# Side-chain changes in a minibinder against a WYL domain-containing protein

The target is a WYL domain-containing protein from Enterobacteriaceae, or possibly one domain of it: MQAPDHRRIHFLHHGHHQSGVAPYRLICLEGEWYLAAVTGERIQVFTLSAITDVVMTIGGFTRSSHIRRIFEDPRFIQALPHFQYISRLIRE

The starting design is a minibinder of 65 residues: MPRRRRVRLYRTYVRDDEGDVYEVVIESPAGAPLTPRQVEALAKIAVALHRSGIPPRNVVIRRVA

Predicted complex (target, then binder):
């Protein structure tokens, strides 16, 4: 059972609304910050420099251990500077 | 503390959706300085992670009110 206050967030990324984002990790690599997150059933990575207007929302989520392991994989971390986006998280 | 590591420190305060106030200290490795907007965004996300029991790396969070 996860902590009861797993909150989704809302923000603008490159000026576009991103709603229902489940945050998993903040990663700083080579002077750049990234948010590794899940929206719907997709894995997404957002560059901090493009994020504005962050708001915590009342929608909760349950963290997936599969997704957590993806975000902790050294290969994922090493790919972040070249990451454009992960196209989908479909299922475990 | 690693001697060869160059970092920038940012301090800000975040009020969450329940009215709690957190002091957030961000240790950002060398690179382009974060703008005030970036610091605010980072701190809010870090508080959301902190409340979920997921301690963000390079960020120290303390509830102050």
């Amino acid at each position: 059972m996860q902590a009861p206050d797993h909150r989704r967030i809302h923000f603008l990324h490159h000026g576009h609304h991103q709603s229902g984002v489940a945050p998993y990790r903040l990663i700083c690599l080579e002077g750049e910050w990234y948010l590794a997150a899940v929206t719907g059933e997709r894995i997404q990575v957002f560059t901090l420099s493009a994020i504005t207007d962050v708001v915590m929302t009342i929608g909760g989520f349950t963290r997936s251990s599969h997704i957590r392991r993806i975000f902790e994989d050294p290969r994922f971390i090493q790919a972040l500077p070249h990451f454009q986006y992960i196209s989908r998280l479909i299922r475990e | 503390m690693p001697r060869r590591r160059r970092v920038r420190l940012y301090r800000t305060y975040v009020r969450d959706d329940e009215g709690d106030v957190y002091e957030v200290v961000i240790e950002s490795p060398a690179g382009a300085p974060l703008t005030p907007r970036q610091v605010e965004a980072l701190a809010k996300i870090a508080v959301a992670l902190h409340r979920s029991g997921i301690p963000p790396r390079n960020v120290v969070i303390r509830r102050v009110a």

The site is largely a patch of target strands carrying Leu26, Trp33 and Leu35, flanked by helix residue Leu48 and loops bearing His6, Arg7, Val54 and Met56. The binder's first helix lies across it, supported by contacts from strands and loops. Every structure and binding outcome here is computed, and nothing is measured. Each step modifies the current lead, which at first is the starting design.

## 1. Arg37Lys and Lys44Ser

On the binder helix, Arg37 grazes target Thr52 and Lys44 rests against target Val54. Following Arg37Lys and Lys44Ser, predicted affinity is maintained. Lys37 finds no lasting partner, while Ser44 still reaches Val54, suggesting that this contact needs no long side chain. Neither change is kept.

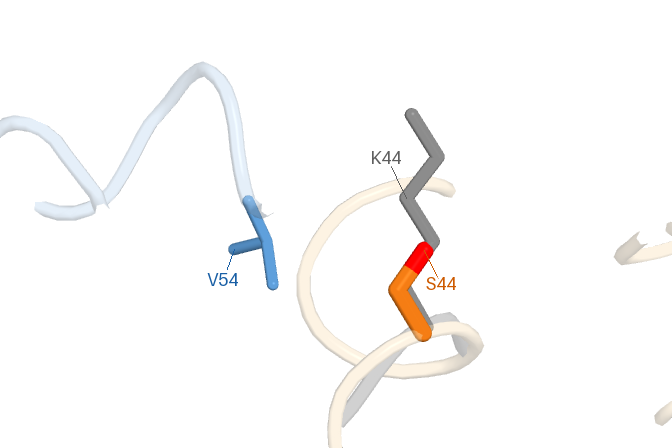
Lys44Ser beside target Val54, with the old side chain gray, the new one orange and the target residue blue. Here and below, any dashes link polar atoms that lie close in one sampled model; the text goes by what most predictions agree on, which may be fewer bonds.

## 2. Leu34Gln and Lys44Glu

Leu34Gln replaces a binder loop residue touching target Trp33, and Lys44Glu reverses the charge beside target Val54. One would expect this variant to bind about as tightly as the current lead, which stays in place. Gln34 leaves Trp33, but Glu44 retains Val54. The loop contact appears dispensable, and the charge at position 44 seems to matter little.

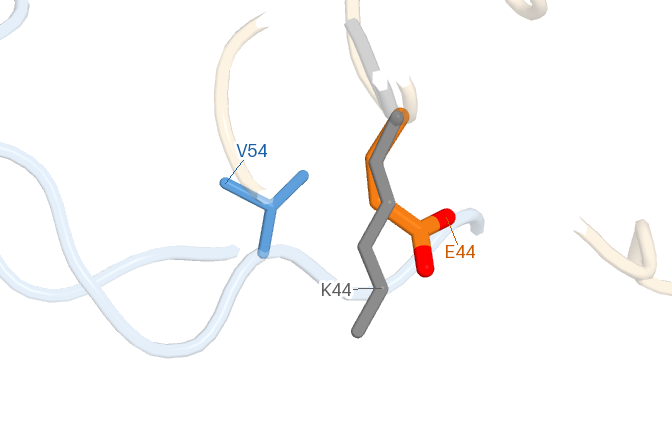
Lys44Glu beside target Val54.

## 3. Ser28Lys

Ser28, in the binder's second strand, forms a hydrogen bond with target Trp33. Once Ser28Lys is made, the modelled interaction is undermined, and the change is dropped. Lysine loses that bond and only brushes target Gly31, while binder Gln38 parts from target Leu48. A short hydroxyl side chain probably fits beside the tryptophan better than a long, charged one.

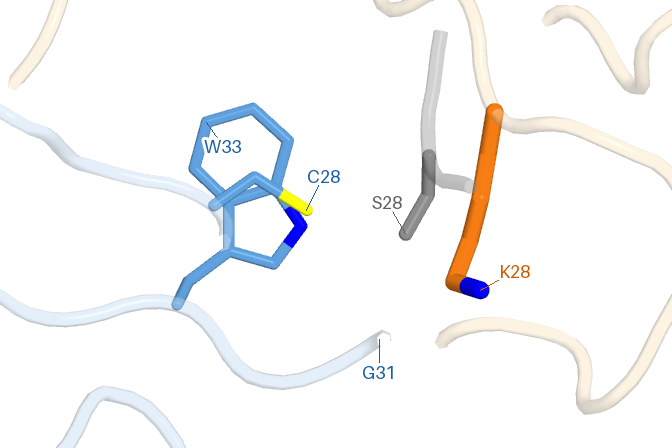
Ser28Lys with target Cys28, Gly31 and Trp33.

## 4. Leu34Val

Leu34Val shortens the binder loop residue that leans on target Trp33. In the prediction, association seems to hold. Valine only skims target Trp33 and Leu48, again suggesting that close packing here adds little. The current lead keeps its leucine.

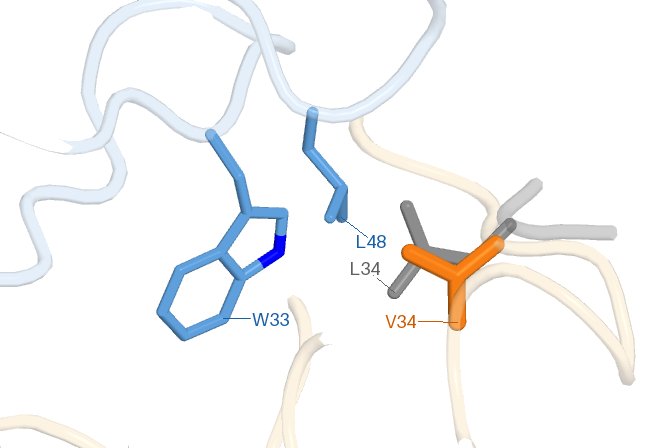
Leu34Val with target Trp33 and Leu48.

## 5. Leu42Lys and Lys44Arg

Binder Leu42 sits against target Leu26, Trp33 and Leu48, and binder Lys44 against target Val54. After Leu42Lys and Lys44Arg, computed affinity stays about level, and neither is adopted. Lys42 gives up Leu26 but keeps Trp33 and Leu48, and Arg44 still meets Val54. The hydrocarbon stem of lysine may stand in for much of the leucine.

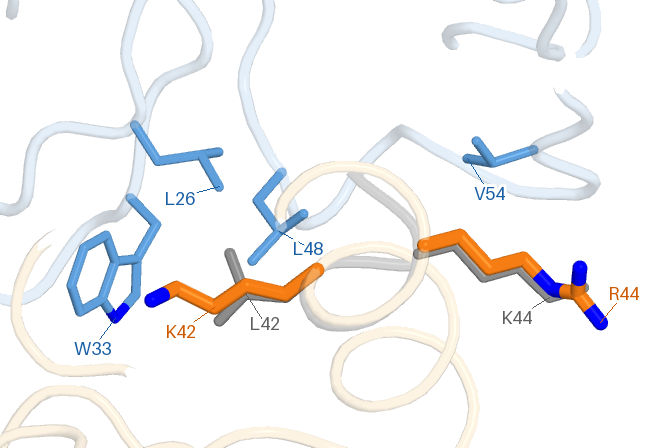
Leu42Lys and Lys44Arg with target Leu26, Trp33, Leu48 and Val54.

## 6. Gly31Asn

Gly31Asn adds a side chain to a binder loop residue that lightly touches the target's own Gly31. The variant is expected to bind more tightly, and it becomes the current lead. Asn31 only grazes target Glu30 and Gly31, while binder Ala32 settles against that glycine. The Ala32 contact also appears in steps 4 and 5 without benefit, so the contacts do not readily explain the gain.

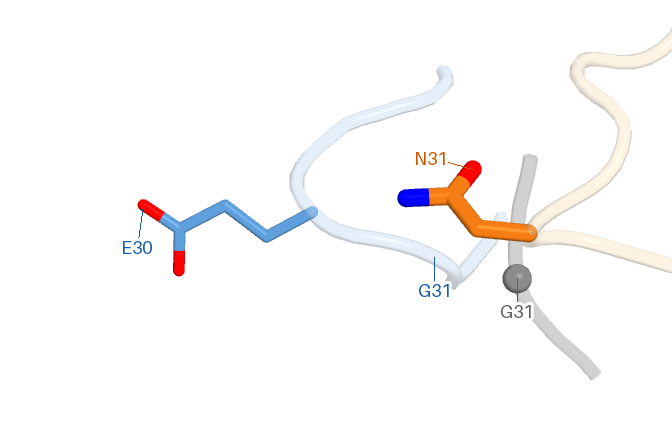
Binder Gly31Asn with target Glu30 and Gly31.

## 7. Glu18Lys

Binder loop residue Glu18 forms a salt bridge with target Arg7 but also lies near the negative target Asp5. Once Glu18Lys is made, the predicted interaction is preserved. Lys18 has only faint contact with Asp5, so losing an attraction may be offset by relieving a repulsion. The change is not carried forward.

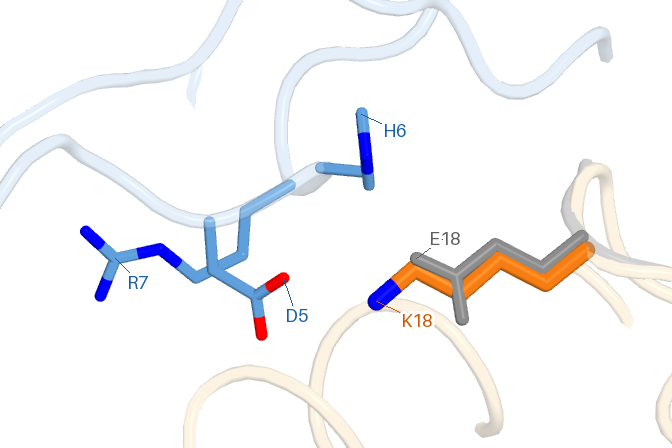
Glu18Lys with target Asp5, His6 and Arg7.

## 8. Leu42Phe and Leu49Gln

On the binder helix, Leu42 contacts target Leu26, Trp33 and Leu48, and Leu49 lies along the target strand from Pro23 to Leu26. With Leu42Phe and Leu49Gln, modelled association seems to improve, and both enter the current lead.

Phe42 keeps the same partners, while Gln49 forms hydrogen bonds to the backbone of target Pro23 and Tyr24. Elsewhere, binder Pro29 gains contact with target Trp33, and binder Ser52 bonds to the backbone of target Arg7. The ring may cover the hydrophobic patch more fully, and the amide may satisfy exposed backbone groups, but neither change can be credited alone.

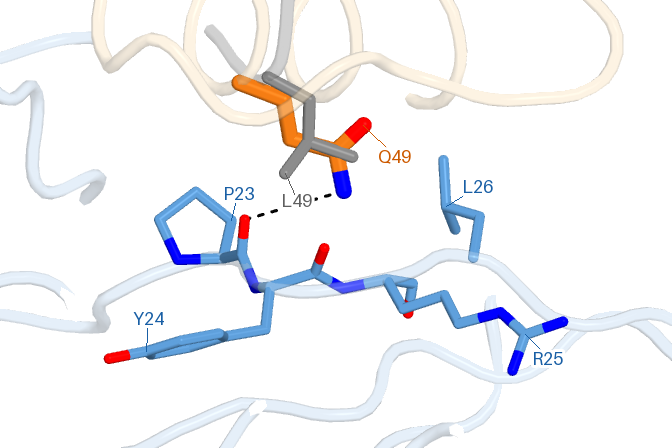
Leu49Gln with target Pro23, Tyr24, Arg25 and Leu26.

## 9. Ala41Val

Binder helix residue Ala41 scarcely reaches target Leu48, Ile51 and Val54. Predicted affinity following Ala41Val is maintained. Valine makes firmer contact with these residues, but binder Gln38 loses target Leu48, so the extra packing may amount to a trade. Alanine stays.

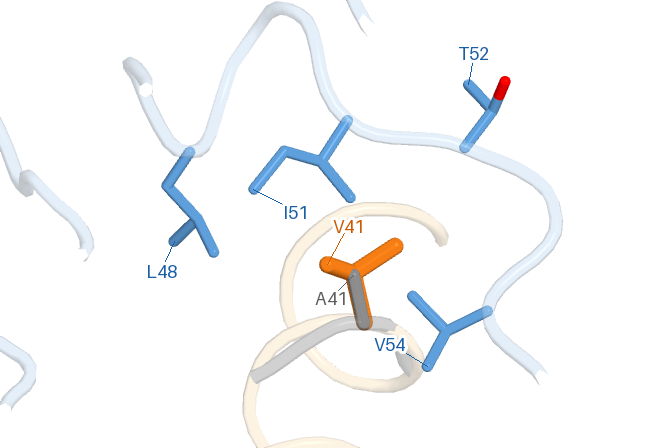
Ala41Val with target Leu48, Ile51, Thr52 and Val54.

## 10. Lys44Leu and Arg51Lys

Lys44Leu removes a binder charge beside target Val54, and Arg51Lys alters a helix residue lying against the like-charged target Arg7. One would expect the variant to bind about as tightly as the current lead, and it is not adopted. Both new residues keep those partners, though binder Ile45 loses Val54. Any repulsion from Arg7 presumably remains, and added hydrophobicity at position 44 brings no evident benefit.

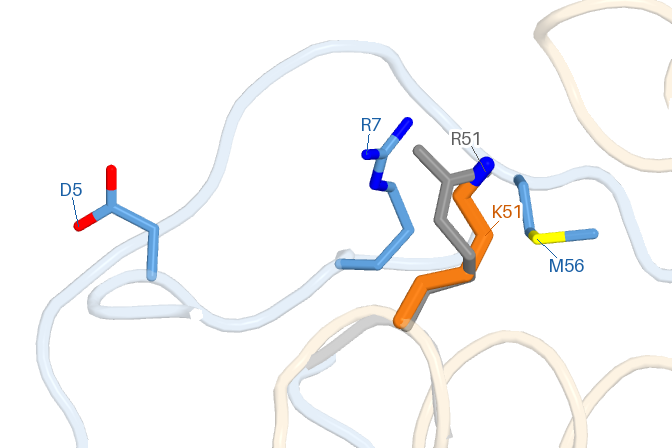
Arg51Lys with target Asp5, Arg7 and Met56.

## 11. Phe42Glu and Arg57Trp

Binder Phe42 covers target Leu26, Trp33 and Leu48, while binder loop residue Arg57 touches target Arg25 and forms a salt bridge with target Glu72. Once Phe42Glu and Arg57Trp are made, the computed interaction is severely undermined, and both are discarded.

Glu42 stays on the hydrophobic patch, and Trp57 has no stable target contact. Burying a carboxylate is probably costly, whereas the longer lysine of step 5 could hold its charge nearer the solvent. The change at position 57 may also contribute.

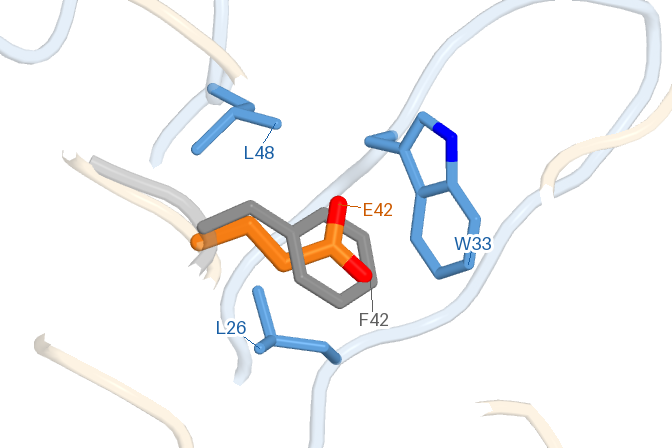
Phe42Glu with target Leu26, Trp33 and Leu48.

## 12. Asp17Asn and Ile45Lys

Binder loop residue Asp17 pairs with target Arg7, and binder helix residue Ile45 nestles among target Leu26, Leu35 and Val54. With Asp17Asn and Ile45Lys, predicted association seems to deteriorate sharply, and the pair is rejected. The variant cannot be placed reliably on the target, so its contacts are unknown. A charge among hydrophobic side chains is a plausible cause, although removing the charge that pairs with Arg7 could matter too.

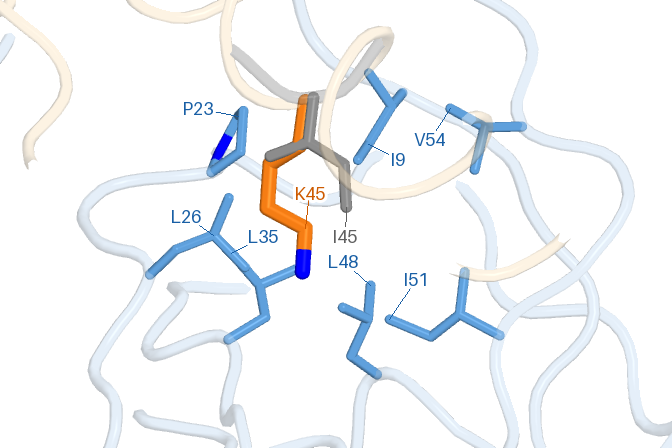
Ile45Lys, laid onto the earlier design's pose, with target residues including Leu26, Leu35 and Val54.

## 13. Arg57Gln

Arg57Gln neutralizes the binder residue next to target Arg25 and Glu72. Modelled affinity is maintained, and the current lead stands. Gln57 exchanges the Glu72 salt bridge and the Arg25 repulsion for a hydrogen bond to Arg25. The bridge thus seems replaceable, which points toward Glu42 as the problem in step 11 without clearing Trp57.

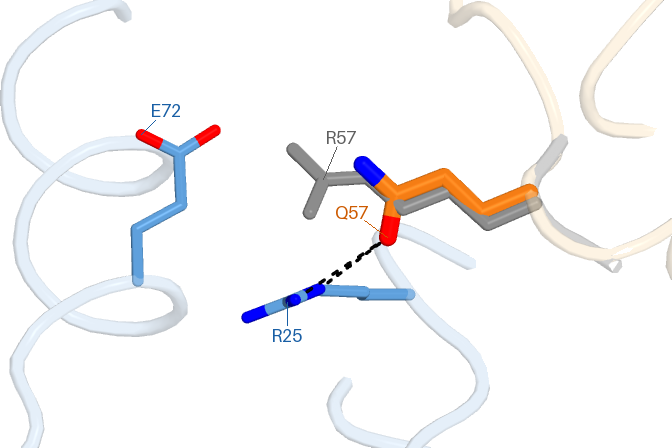
Arg57Gln with target Arg25 and Glu72.

## 14. Arg51Met and Ser52Gly

At the end of the binder helix, Arg51 adjoins target Arg7, while Ser52 bonds to the Arg7 backbone and touches target His6 and Phe61. The variant with Arg51Met and Ser52Gly is expected to bind about as tightly as the current lead. Met51 meets Arg7 without repulsion, and the Gly52 backbone bonds to His6, perhaps compensating for the serine's lost contacts. Neither change is kept.

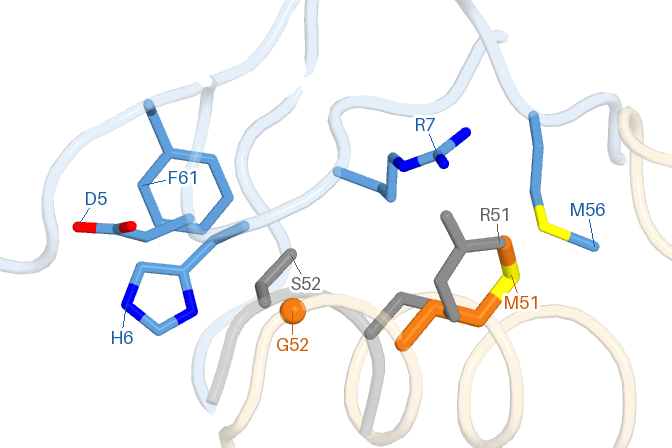
Ser52Gly and Arg51Met with target residues including His6, Arg7 and Phe61.

## 15. Ile45Met

Binder Ile45 fits against target Leu26, Leu35 and Val54. Once Ile45Met is made, the predicted interaction is weakened, so isoleucine stays. Methionine keeps those partners and also reaches target Ile9 and Ile51, but binder Gln49 loses its bond to target Pro23, and binder Gln38 leaves target Ser49. The longer, more flexible chain may unseat the helix slightly, so touching more residues need not mean a better fit.

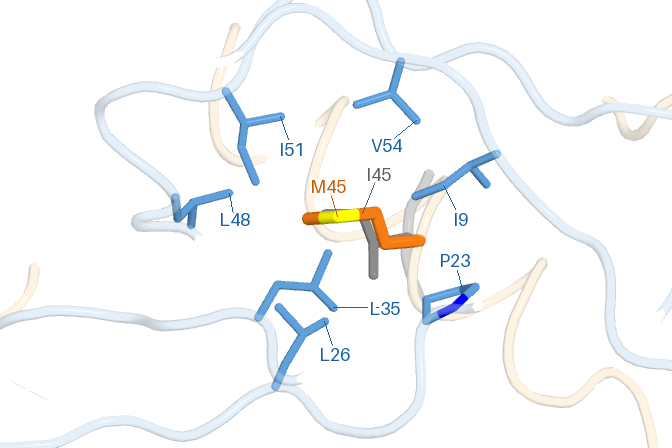
Ile45Met with target residues including Ile9, Leu26, Leu35, Ile51 and Val54.

## 16. Val47Tyr and Ala48Ser

Binder helix residues Val47 and Ala48 both rest on target Met56. With Val47Tyr and Ala48Ser, computed association seems to hold. Both retain Met56, and Ser48 adds a backbone-to-backbone hydrogen bond with target Arg7, while binder Glu18 and Ser52 lose their bonds to that residue. Gains and losses may cancel, and the current lead is unchanged.

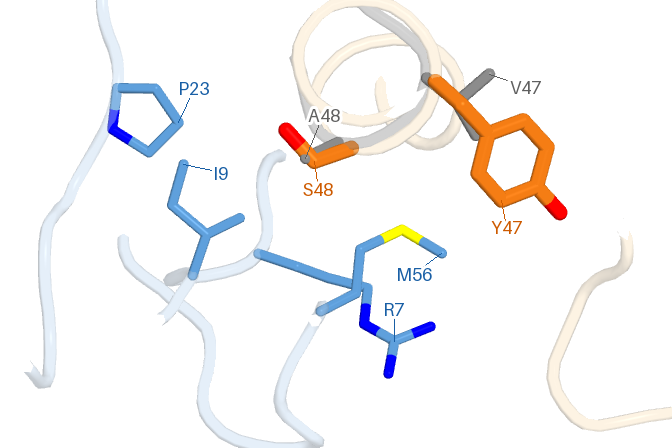
Ala48Ser and Val47Tyr with target Arg7, Ile9, Pro23 and Met56.

## 17. Gln38Tyr and Gln49Val

On the binder helix, Gln38 touches target Leu48 and Ser49, and Gln49 bonds to the backbone of target Pro23 and Tyr24. Following Gln38Tyr and Gln49Val, predicted affinity decreases greatly, and both are dropped.

Tyr38 bonds to the backbone of target Ser49 but leaves Leu48. Val49 still lies on the target strand, yet its side chain cannot form hydrogen bonds. That loss is a likely contributor, perhaps with valine's poor fit to helices, but the tyrosine may share responsibility.

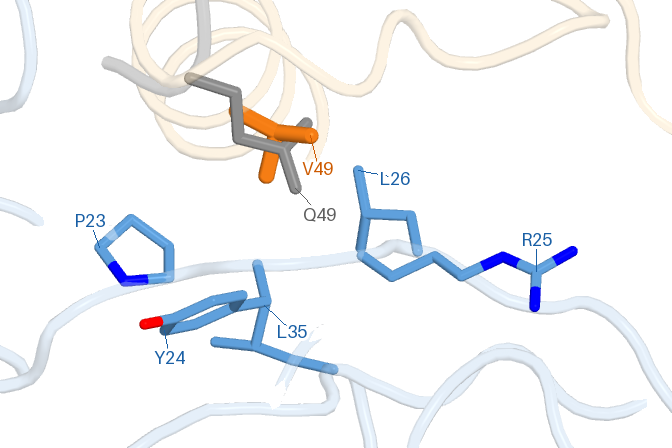
Gln49Val with target Pro23, Tyr24, Arg25, Leu26 and Leu35.

## 18. Glu18Arg and Ala41Val

Glu18Arg reverses the binder charge near target Asp5 and Arg7, and Ala41Val enlarges the residue skimming target Leu48, Ile51 and Val54. One would expect about the same binding as for the current lead, which is retained. Arg18 forms a salt bridge with Asp5 in place of Arg7, suggesting that this loop accepts either charge. Val41 again fills in while binder Gln38 loses target Leu48.

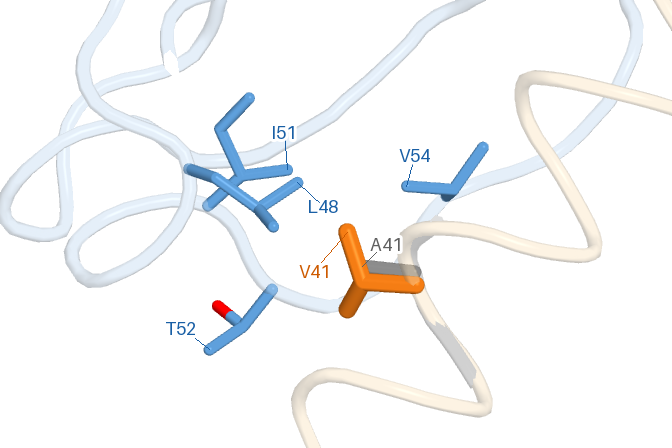
Ala41Val beside target Leu48, Ile51, Thr52 and Val54.

## 19. Ser28Tyr and Gly53Trp

Binder Ser28 forms a hydrogen bond with target Trp33, and the backbone of binder loop residue Gly53 bonds to target Arg63. Once Ser28Tyr and Gly53Trp are made, the modelled interaction is severely undermined, and neither is kept.

Tyr28 touches Trp33 without the bond, Trp53 only brushes target Tyr24 and Arg63, and binder Pro29 loses Trp33. Bulk at position 28 is a likely cause, in line with step 3, though replacing the flexible glycine may also strain its loop.

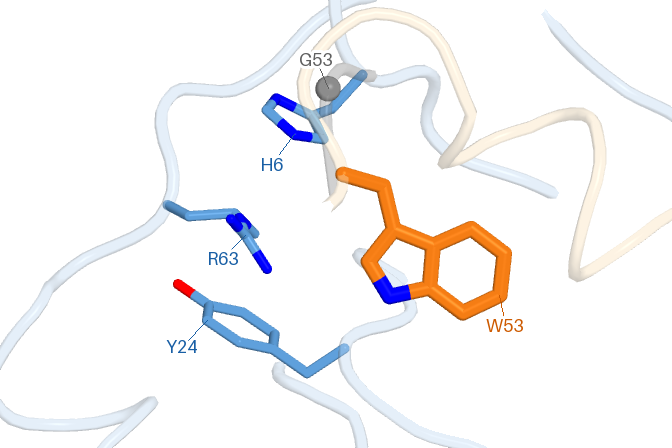
Gly53Trp with target His6, Tyr24 and Arg63.

## The final design and what the target favors

The best design carries Gly31Asn, Leu42Phe and Leu49Gln, and is predicted to bind far better than the start: MPRRRRVRLYRTYVRDDEGDVYEVVIESPANAPLTPRQVEAFAKIAVAQHRSGIPPRNVVIRRVA

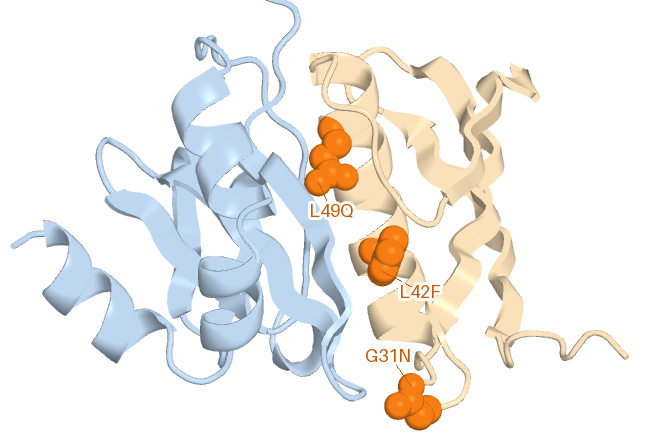
The final complex, with the target pale blue, the binder pale orange and the side chains that differ from the start as orange spheres.

The predictions favor a binder helix that sets well-fitted hydrophobic side chains on target Leu26, Trp33, Leu35 and Leu48, with phenylalanine at position 42 and isoleucine at 45. Around this core they favor specific hydrogen bonds, from binder Gln49 to the backbone of target Pro23 and Tyr24, and from the small binder Ser28 to target Trp33. The gain from Phe42 and Gln49 is seen only as a pair. Asparagine is preferred to glycine at binder position 31, for unclear reasons.

Binder positions 18, 34, 41, 44 and 51 tolerate the substitutions tried without a predicted gain. The predictions argue against lysine at 28 and methionine at 45, each tested alone. On the less certain evidence of paired changes, they also discourage a carboxylate at 42, a charge at 45, valine at 49, and large aromatic side chains at 28, 38, 53 and 57.